# Substitutions in a minibinder against a nuclear transport factor 2 family protein

The target is a nuclear transport factor 2 family protein from Actinomycetota.

Target sequence: MSHKELIDRHRAAILAGDYDALMATYAEDAAIVSAMANAVGHEAIRGWYEYTPEGTFNGFQEVQSAEHDNVYALIWKTDSMPFSTDTFVVENGKIVRQTVAISTFS

Starting binder sequence: ELLALLKTADPNDTLEEKLEKLKKAAKVMKREYREAVAATDDEDEKKEIQVFFFLLVQMVVNIFMNN

Modelled complex:
């Protein structure tokens, strides 16, 4: 399975609210890292997405993606976030590390 | 209120206890989000509120789960 295929599954799971399918894309020891908070392990990562306010991903569009070796970068936007990025590190067909940076209007 | 729930965070809680506290905090955040959005007619302000609560969820999960 290609890295693009894995990241597409990750996105589709989030948009469908299918958190079991979402967690299947992460390694057991995966971590999400951001400037304000980390989510380490499956239960914390699930909480990050499961408790997201309704409508947060309305208007989701992939703006651009790029890949080098096992690193996949995604630029995306939503109705509320005009420019946001994720970077994924993939090993053995699973996300092991992810960074998230979001933007706001203003 | 959310602050009172956050003060109950305890690194010695079991996973089940941590998840239960997180679930309670999530209910409070969902209610507060809906009230804040309902209190304004400004579409730009609604977007700002949505992003604030998205970030708040991330921090609250970290408080209960990654202590």
């Amino acid at each position: 399975m290609s890295h693009k295929e894995l990241i597409d599954r990750h996105r589709a799971a989030i948009l469908a609210g299918d958190y079991d399918a979402l967690m299947a894309t992460y390694a057991e020891d995966a971590a999400i890292v951001s400037a304000m908070a980390n989510a380490v392990g499956h239960e914390a990562i699930r909480g990050w997405y499961e408790y997201t306010p309704e409508g947060t991903f309305n208007g989701f569009q992939e703006v651009q993606s790029a890949e080098h070796d096992n690193v996949y970068a995604l630029i995306w936007k939503t109705d509320s976030m005009p420019f946001s990025t994720d970077t994924f590190v993939v090993e053995n067909g699973k996300i092991v590390r992810q960074t998230v940076a979001i933007s706001t209007f203003s | 209120e959310l602050l009172a729930l956050l003060k109950t965070a305890d690194p010695n809680d079991t996973l089940e206890e941590k998840l239960e506290k997180l679930k309670k905090a999530a209910k409070v955040m969902k209610r507060e989000y809906r009230e804040a959005v309902a209190a304004t007619d400004d579409e730009d302000e609604k977007k700002e509120i949505q992003v604030f609560f998205f970030l708040l969820v991330q921090m609250v999960v970290n408080i209960f789960m990654n202590n």

All structures here are computed rather than measured, as is every verdict on whether a change helps, harms or preserves binding.

## Round 1: F53R+Q58D

The pair F53R+Q58D is predicted to weaken binding severely relative to the starting design, our first reference. In that design, binder F53 only grazes target P53, while binder Q58 rests against target W48. Both sit in the binder's third helix.

The variant cannot be placed reliably on the target, so there are no new contacts to read. A short, charged aspartate is a plausible misfit beside a tryptophan ring, but the arginine may share the blame. The reference stays.

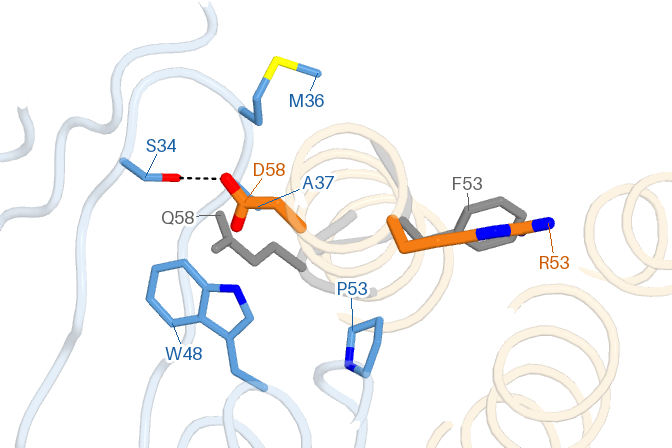
Q58D and F53R near target M36, A37, W48 and P53, with old side chains in gray, new ones in orange and target residues in blue. Throughout, dashed lines are the polar contacts of just the one model drawn; some don't hold up in repeat predictions, and the text doesn't count them.

## Round 2: Q58V

With Q58V, predicted affinity is essentially unchanged. Valine leans on target W48 as glutamine did. Elsewhere, binder L55 picks up target M36, and binder F54 loses touch with target F57. The glutamine's amide therefore seems dispensable, since a small nonpolar side chain serves about as well against the ring. With no clear gain, the reference keeps Q58.

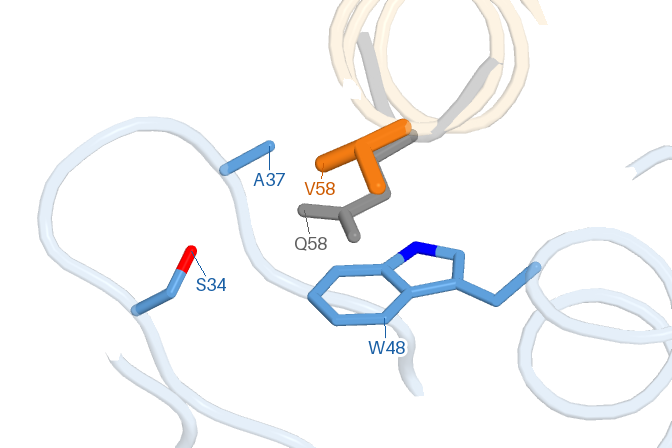
Q58V beside target S34, A37 and W48.

## Round 3: K47R

K47R leaves the modelled interface about as good as before. The binder's lysine, in the third helix, lies against the target loop residues D79 and S80. Arginine retains only S80, while binder Y33 gains a hydrogen bond to the backbone of target E54. Both side chains are long and positive, which may explain the even trade. The substitution is not kept.

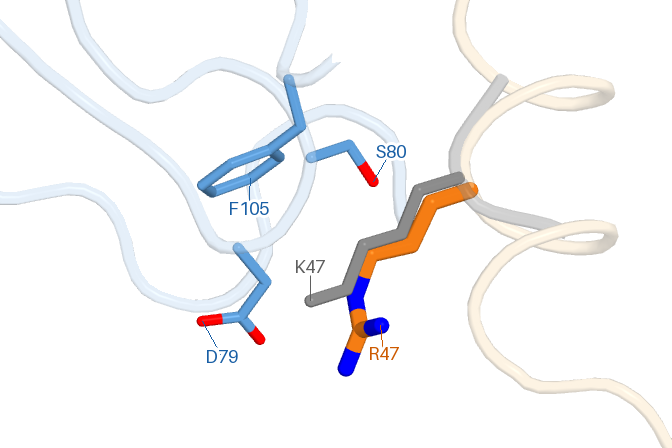
K47R with target D79, S80 and F105.

## Round 4: N62L

N62L comes out level with the reference in the prediction. Near the end of the binder's third helix, leucine touches target A37 just as asparagine did. Binder N66 shifts its hydrogen bond from the backbone of target N38 to that of target V40. Making position 62 nonpolar gives it no new partner, and N62 remains.

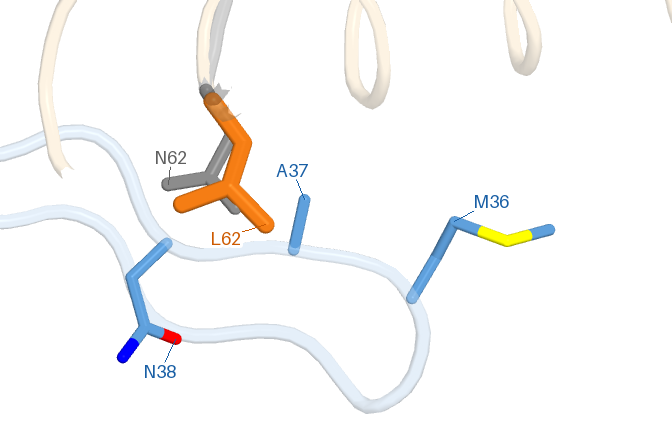
N62L next to target M36, A37 and N38.

## Round 5: Q50M+M59V

Together, Q50M+M59V have little effect on predicted binding. Binder Q50, in the third helix, hydrogen-bonds to target S80 and to the backbone of target E54 and G55, and also touches target T56. Methionine gives up those bonds and lies against G55 and T56. At binder position 59, valine preserves the contact with target M36, and binder V57 now reaches target W48.

Nonpolar contact may be able to replace the glutamine's hydrogen bonds, although the second substitution could mask a cost. Neither is carried forward.

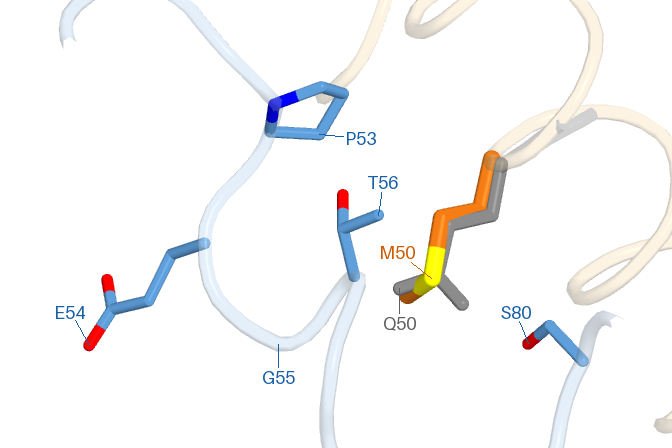
Q50M among target P53, E54, G55, T56 and S80.

## Round 6: K30P+Q50R

K30P+Q50R is predicted to impair binding. Binder K30, in the second helix, has only a marginal contact with target E54 in the reference, and the variant yields no dependable bound structure.

There are two suspects. Proline lacks the backbone NH that a helix needs and could distort it, while arginine may be too large for the space Q50 occupies. This round cannot separate them, and both are dropped.

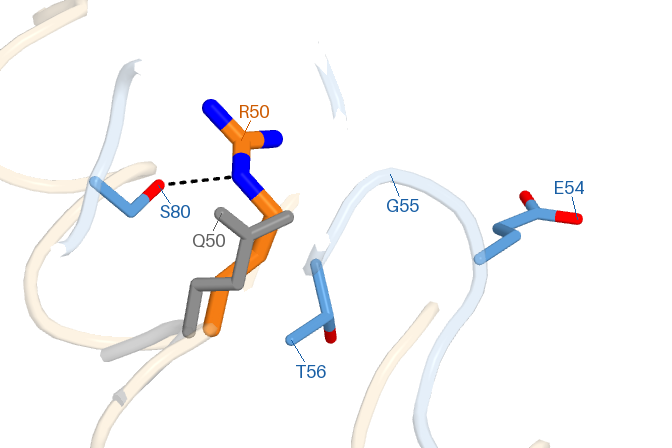
Q50R with target E54, G55, T56 and S80.

## Round 7: F53L+L55R

The prediction for F53L+L55R roughly matches the reference. Binder L53 sits more fully against target P53 than the phenylalanine did. Binder R55 keeps the leucine's contact with target I102 and adds a hydrogen bond to its backbone. Binder V51 also gains target M81, and binder V57 gains target W48.

These added contacts bring no predicted advantage, and the structure does not show why. The reference is unchanged.

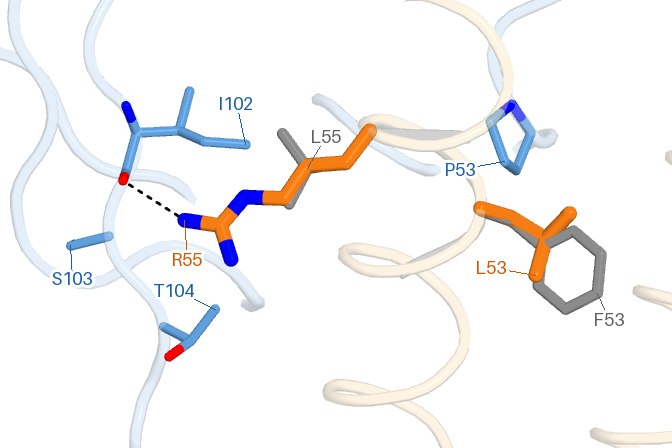
L55R and F53L near target P53, I102, S103 and T104.

## Round 8: Q50S+N62V

With Q50S+N62V, predicted affinity decreases. The binder's placement becomes too uncertain to trace contacts. Serine is probably too short to reproduce the glutamine's bonds to the target loops, and it offers little nonpolar surface in exchange. Valine, which favors helices only weakly, could also be a poor replacement for binder N62 beside target A37. Neither is tested alone, and neither is retained.

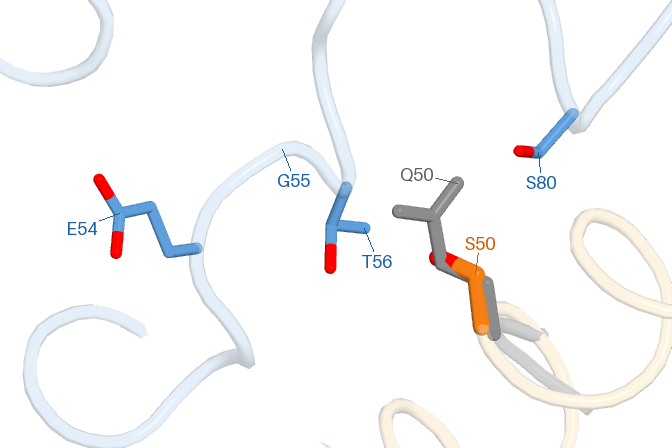
Q50S alongside target E54, G55, T56 and S80.

## Round 9: M59A

M59A makes no appreciable difference to predicted binding. Shortening this side chain in the binder's third helix removes its contact with target M36 and leaves only a faint one with target A37. Binder V57 again gains target W48. Together with the valine in round 5, this suggests that position 59 contributes little. The reference keeps its methionine.

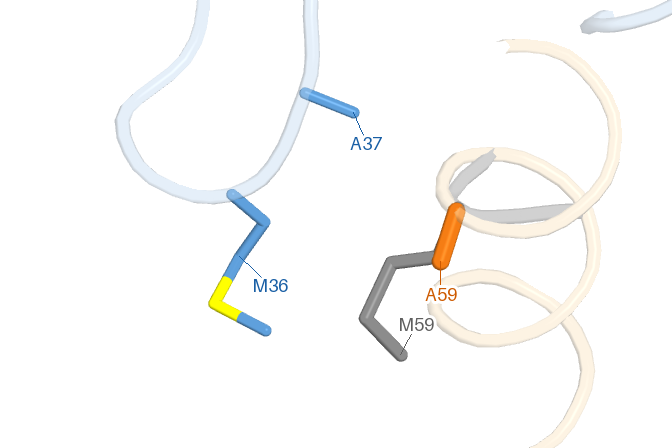
M59A facing target M36 and A37.

## Round 10: Q50F

Q50F comes out behind in the prediction. No trustworthy complex emerges, but this time the loss belongs to binder position 50 alone. Phenylalanine cannot make the glutamine's hydrogen bonds. Neither could methionine, which was tolerated in round 5, so the likelier problem is fitting a broad, rigid ring against target G55 and T56. Q50 stays.

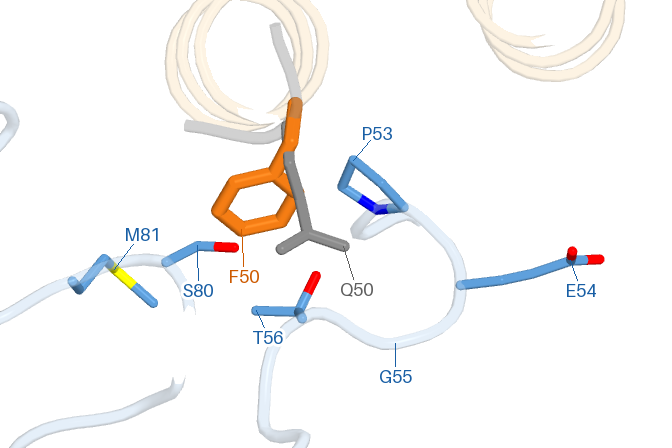
Q50F amid target P53, E54, G55, T56, S80 and M81.

## Round 11: Y33V

The modelled interface deteriorates with Y33V. Binder Y33, in the second helix, rests on target P53, a favorable pairing of an aromatic ring with proline. Valine still touches P53, and binder V57 gains target W48, but nearby interactions suffer. Binder R34 loses its salt bridge to target E54, and binder Q50 loses both its bond to the target G55 backbone and its contact with target T56.

The tyrosine may help hold this target loop in register with its other partners. It stays in the reference.

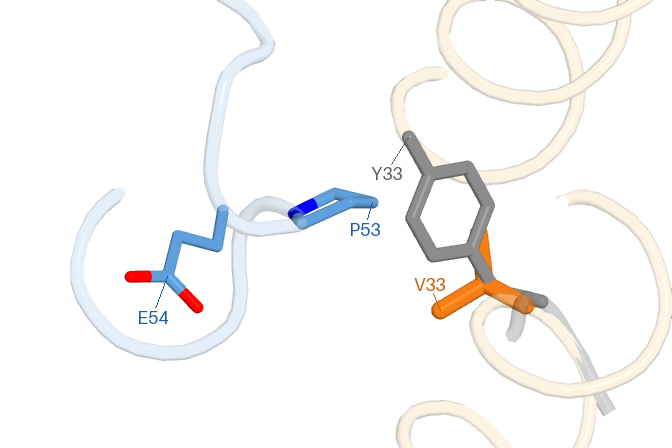
Y33V beside target P53 and E54.

## Round 12: Y33I

Y33I is predicted to weaken binding. Isoleucine maintains contact with target P53, yet the salt bridge from binder R34 to target E54 disappears again, as does the bond from binder Q50 to the target G55 backbone. Two branched aliphatic residues giving similar losses suggests that this position needs the tyrosine's reach or flat shape. Y33 is retained.

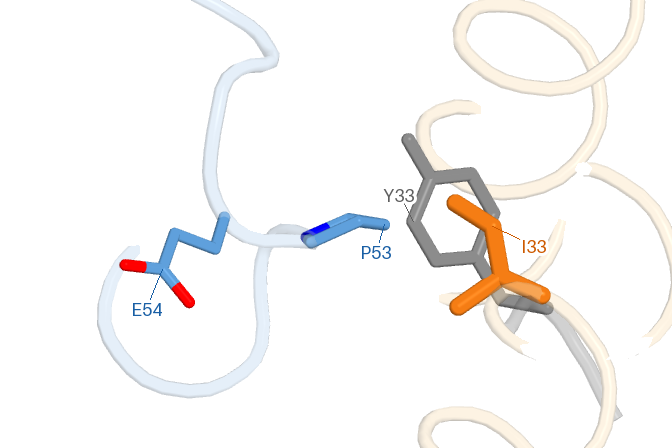
Y33I against target P53 and E54.

## Round 13: V57I

Predicted affinity holds steady with V57I. Either side chain, projecting from the binder's third helix, meets the ring of target Y51. The extra carbon appears to fit but finds no new partner, so the starting design remains the reference.

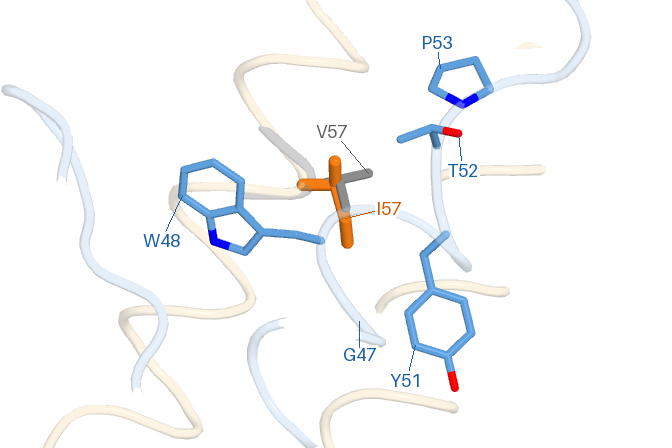
V57I near target G47, W48, Y51, T52 and P53.

## Round 14: F54M

F54M is predicted to strengthen binding. Binder F54, midway along the third helix, sits among target T52, T56, F57, M81 and I102. Methionine keeps T56, M81 and I102 but lets go of T52 and F57.

The shorter contact list does not itself explain the gain. One inference is that a slender, flexible side chain settles into this largely nonpolar site with less strain than a ring. The F54M design becomes the reference.

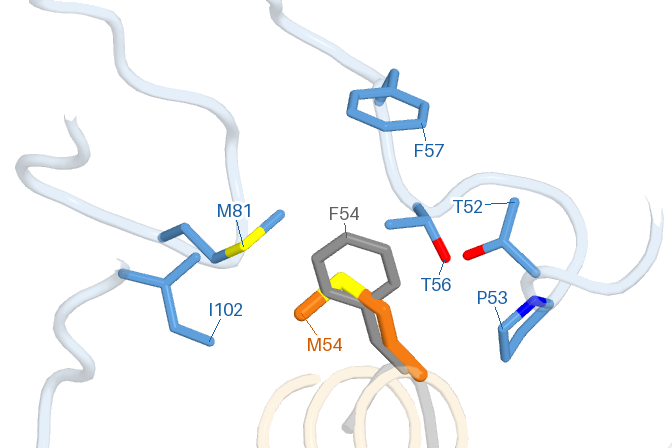
F54M surrounded by target T52, P53, T56, F57, M81 and I102.

## Round 15: N62H

Added to the new reference, N62H increases predicted affinity. Histidine keeps the asparagine's contact with target A37, extends to target N38 and hydrogen-bonds to its backbone. Binder V61 meanwhile loses contact with target W48.

Backbone groups along a strand can offer a partner to a well-placed polar side chain. The imidazole seems to combine the necessary reach with a hydrogen-bonding ability that leucine and valine lack. The reference now carries F54M+N62H.

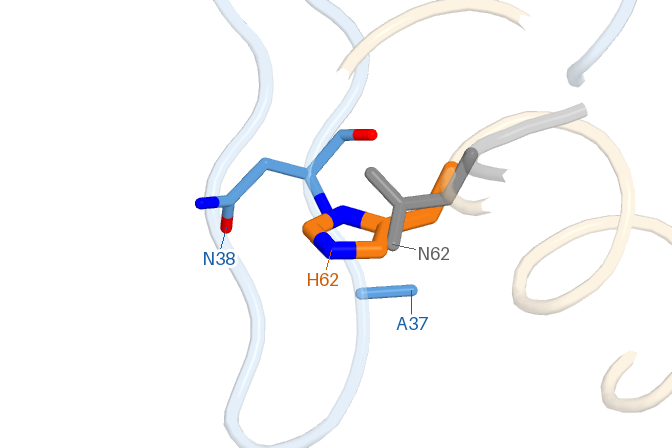
N62H with target A37 and N38.

## Round 16: M54F

Predicted affinity decreases with M54F, which restores the original residue. Phenylalanine recovers its contacts with target T52 and F57 while keeping T56, M81 and I102. Methionine is thus preferred with either asparagine or histidine at binder position 62, supporting the idea that fit matters more here than the number of neighbors touched. M54 stays.

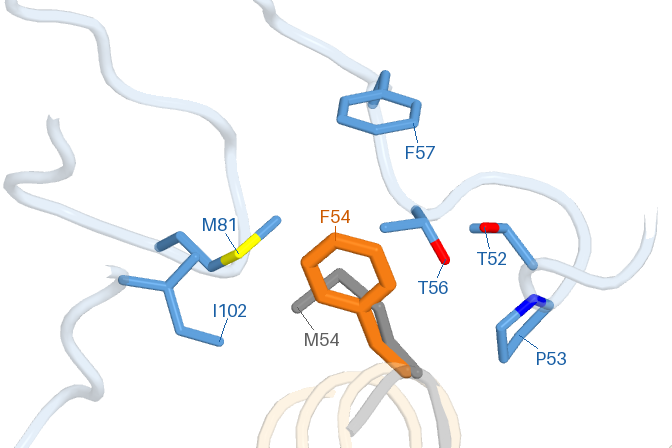
M54F among target T52, P53, T56, F57, M81 and I102.

## Round 17: R34H+Q50I

The modelled interface improves with R34H+Q50I. In the binder's second helix, H34 replaces the arginine's salt bridge to target E54 with a hydrogen bond. Binder I50 gives up the glutamine's hydrogen bonds and lies against target G55 and T56, as methionine did. Binder Y33 gains a bond to the target E54 backbone, and binder L55 gains contact with target I102.

Isoleucine may cover the loop compactly while H34 and Y33 supply polar partners, but neither substitution can be credited alone. Both are carried forward.

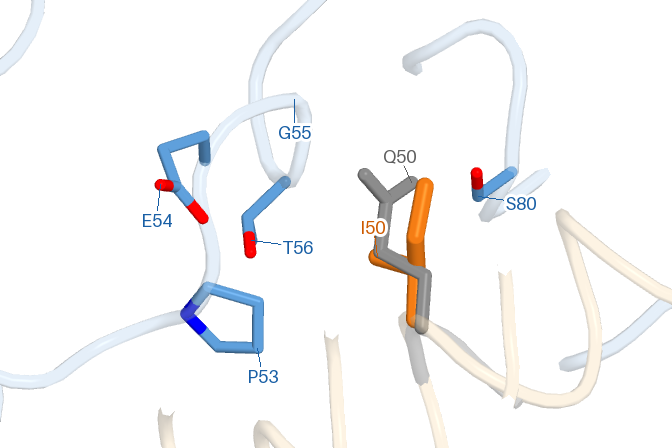
Q50I next to target P53, E54, G55, T56 and S80.

## The resulting design

The best design is the one from round 17, carrying R34H+Q50I+F54M+N62H. It comes out far ahead of the start in the prediction, and its interface is modelled with confidence.

Final binder sequence: ELLALLKTADPNDTLEEKLEKLKKAAKVMKREYHEAVAATDDEDEKKEIIVFFMLLVQMVVHIFMNN

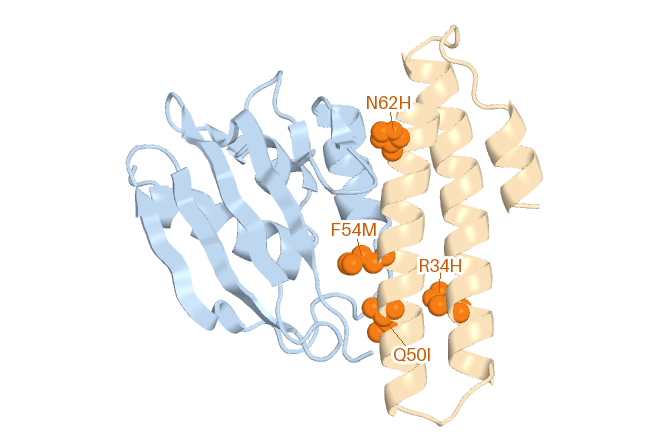
The final complex, with the target in pale blue, the binder in pale orange and side chains that differ from the start as orange spheres.

## What the predictions favor for this target

The binder's third helix carries most of the modelled interface. The clearest preferences are flexible methionine over phenylalanine at binder position 54, against target T56, M81 and I102, and histidine at 62, where it can bond to the target N38 backbone.

At the target loop from P53 to T56, the predictions favor tyrosine at binder position 33 and a hydrogen-bonding partner for target E54 at 34. Position 50 accommodates glutamine or a medium-sized aliphatic side chain, with isoleucine favored in combination with H34.

Binder L15, L19, L22, A26, V57, V61 and M65 provide nonpolar cover for the target helix spanning E43 to Y51, though only position 57 among them was varied. The substitutions K47R, V57I, Q58V and M59A are tolerated without predicted benefit.

The predictions argue against valine or isoleucine at binder position 33 and phenylalanine at 50 or 54. They also disfavor K30P+Q50R, Q50S+N62V and especially F53R+Q58D, although the responsible member of each pair is unresolved.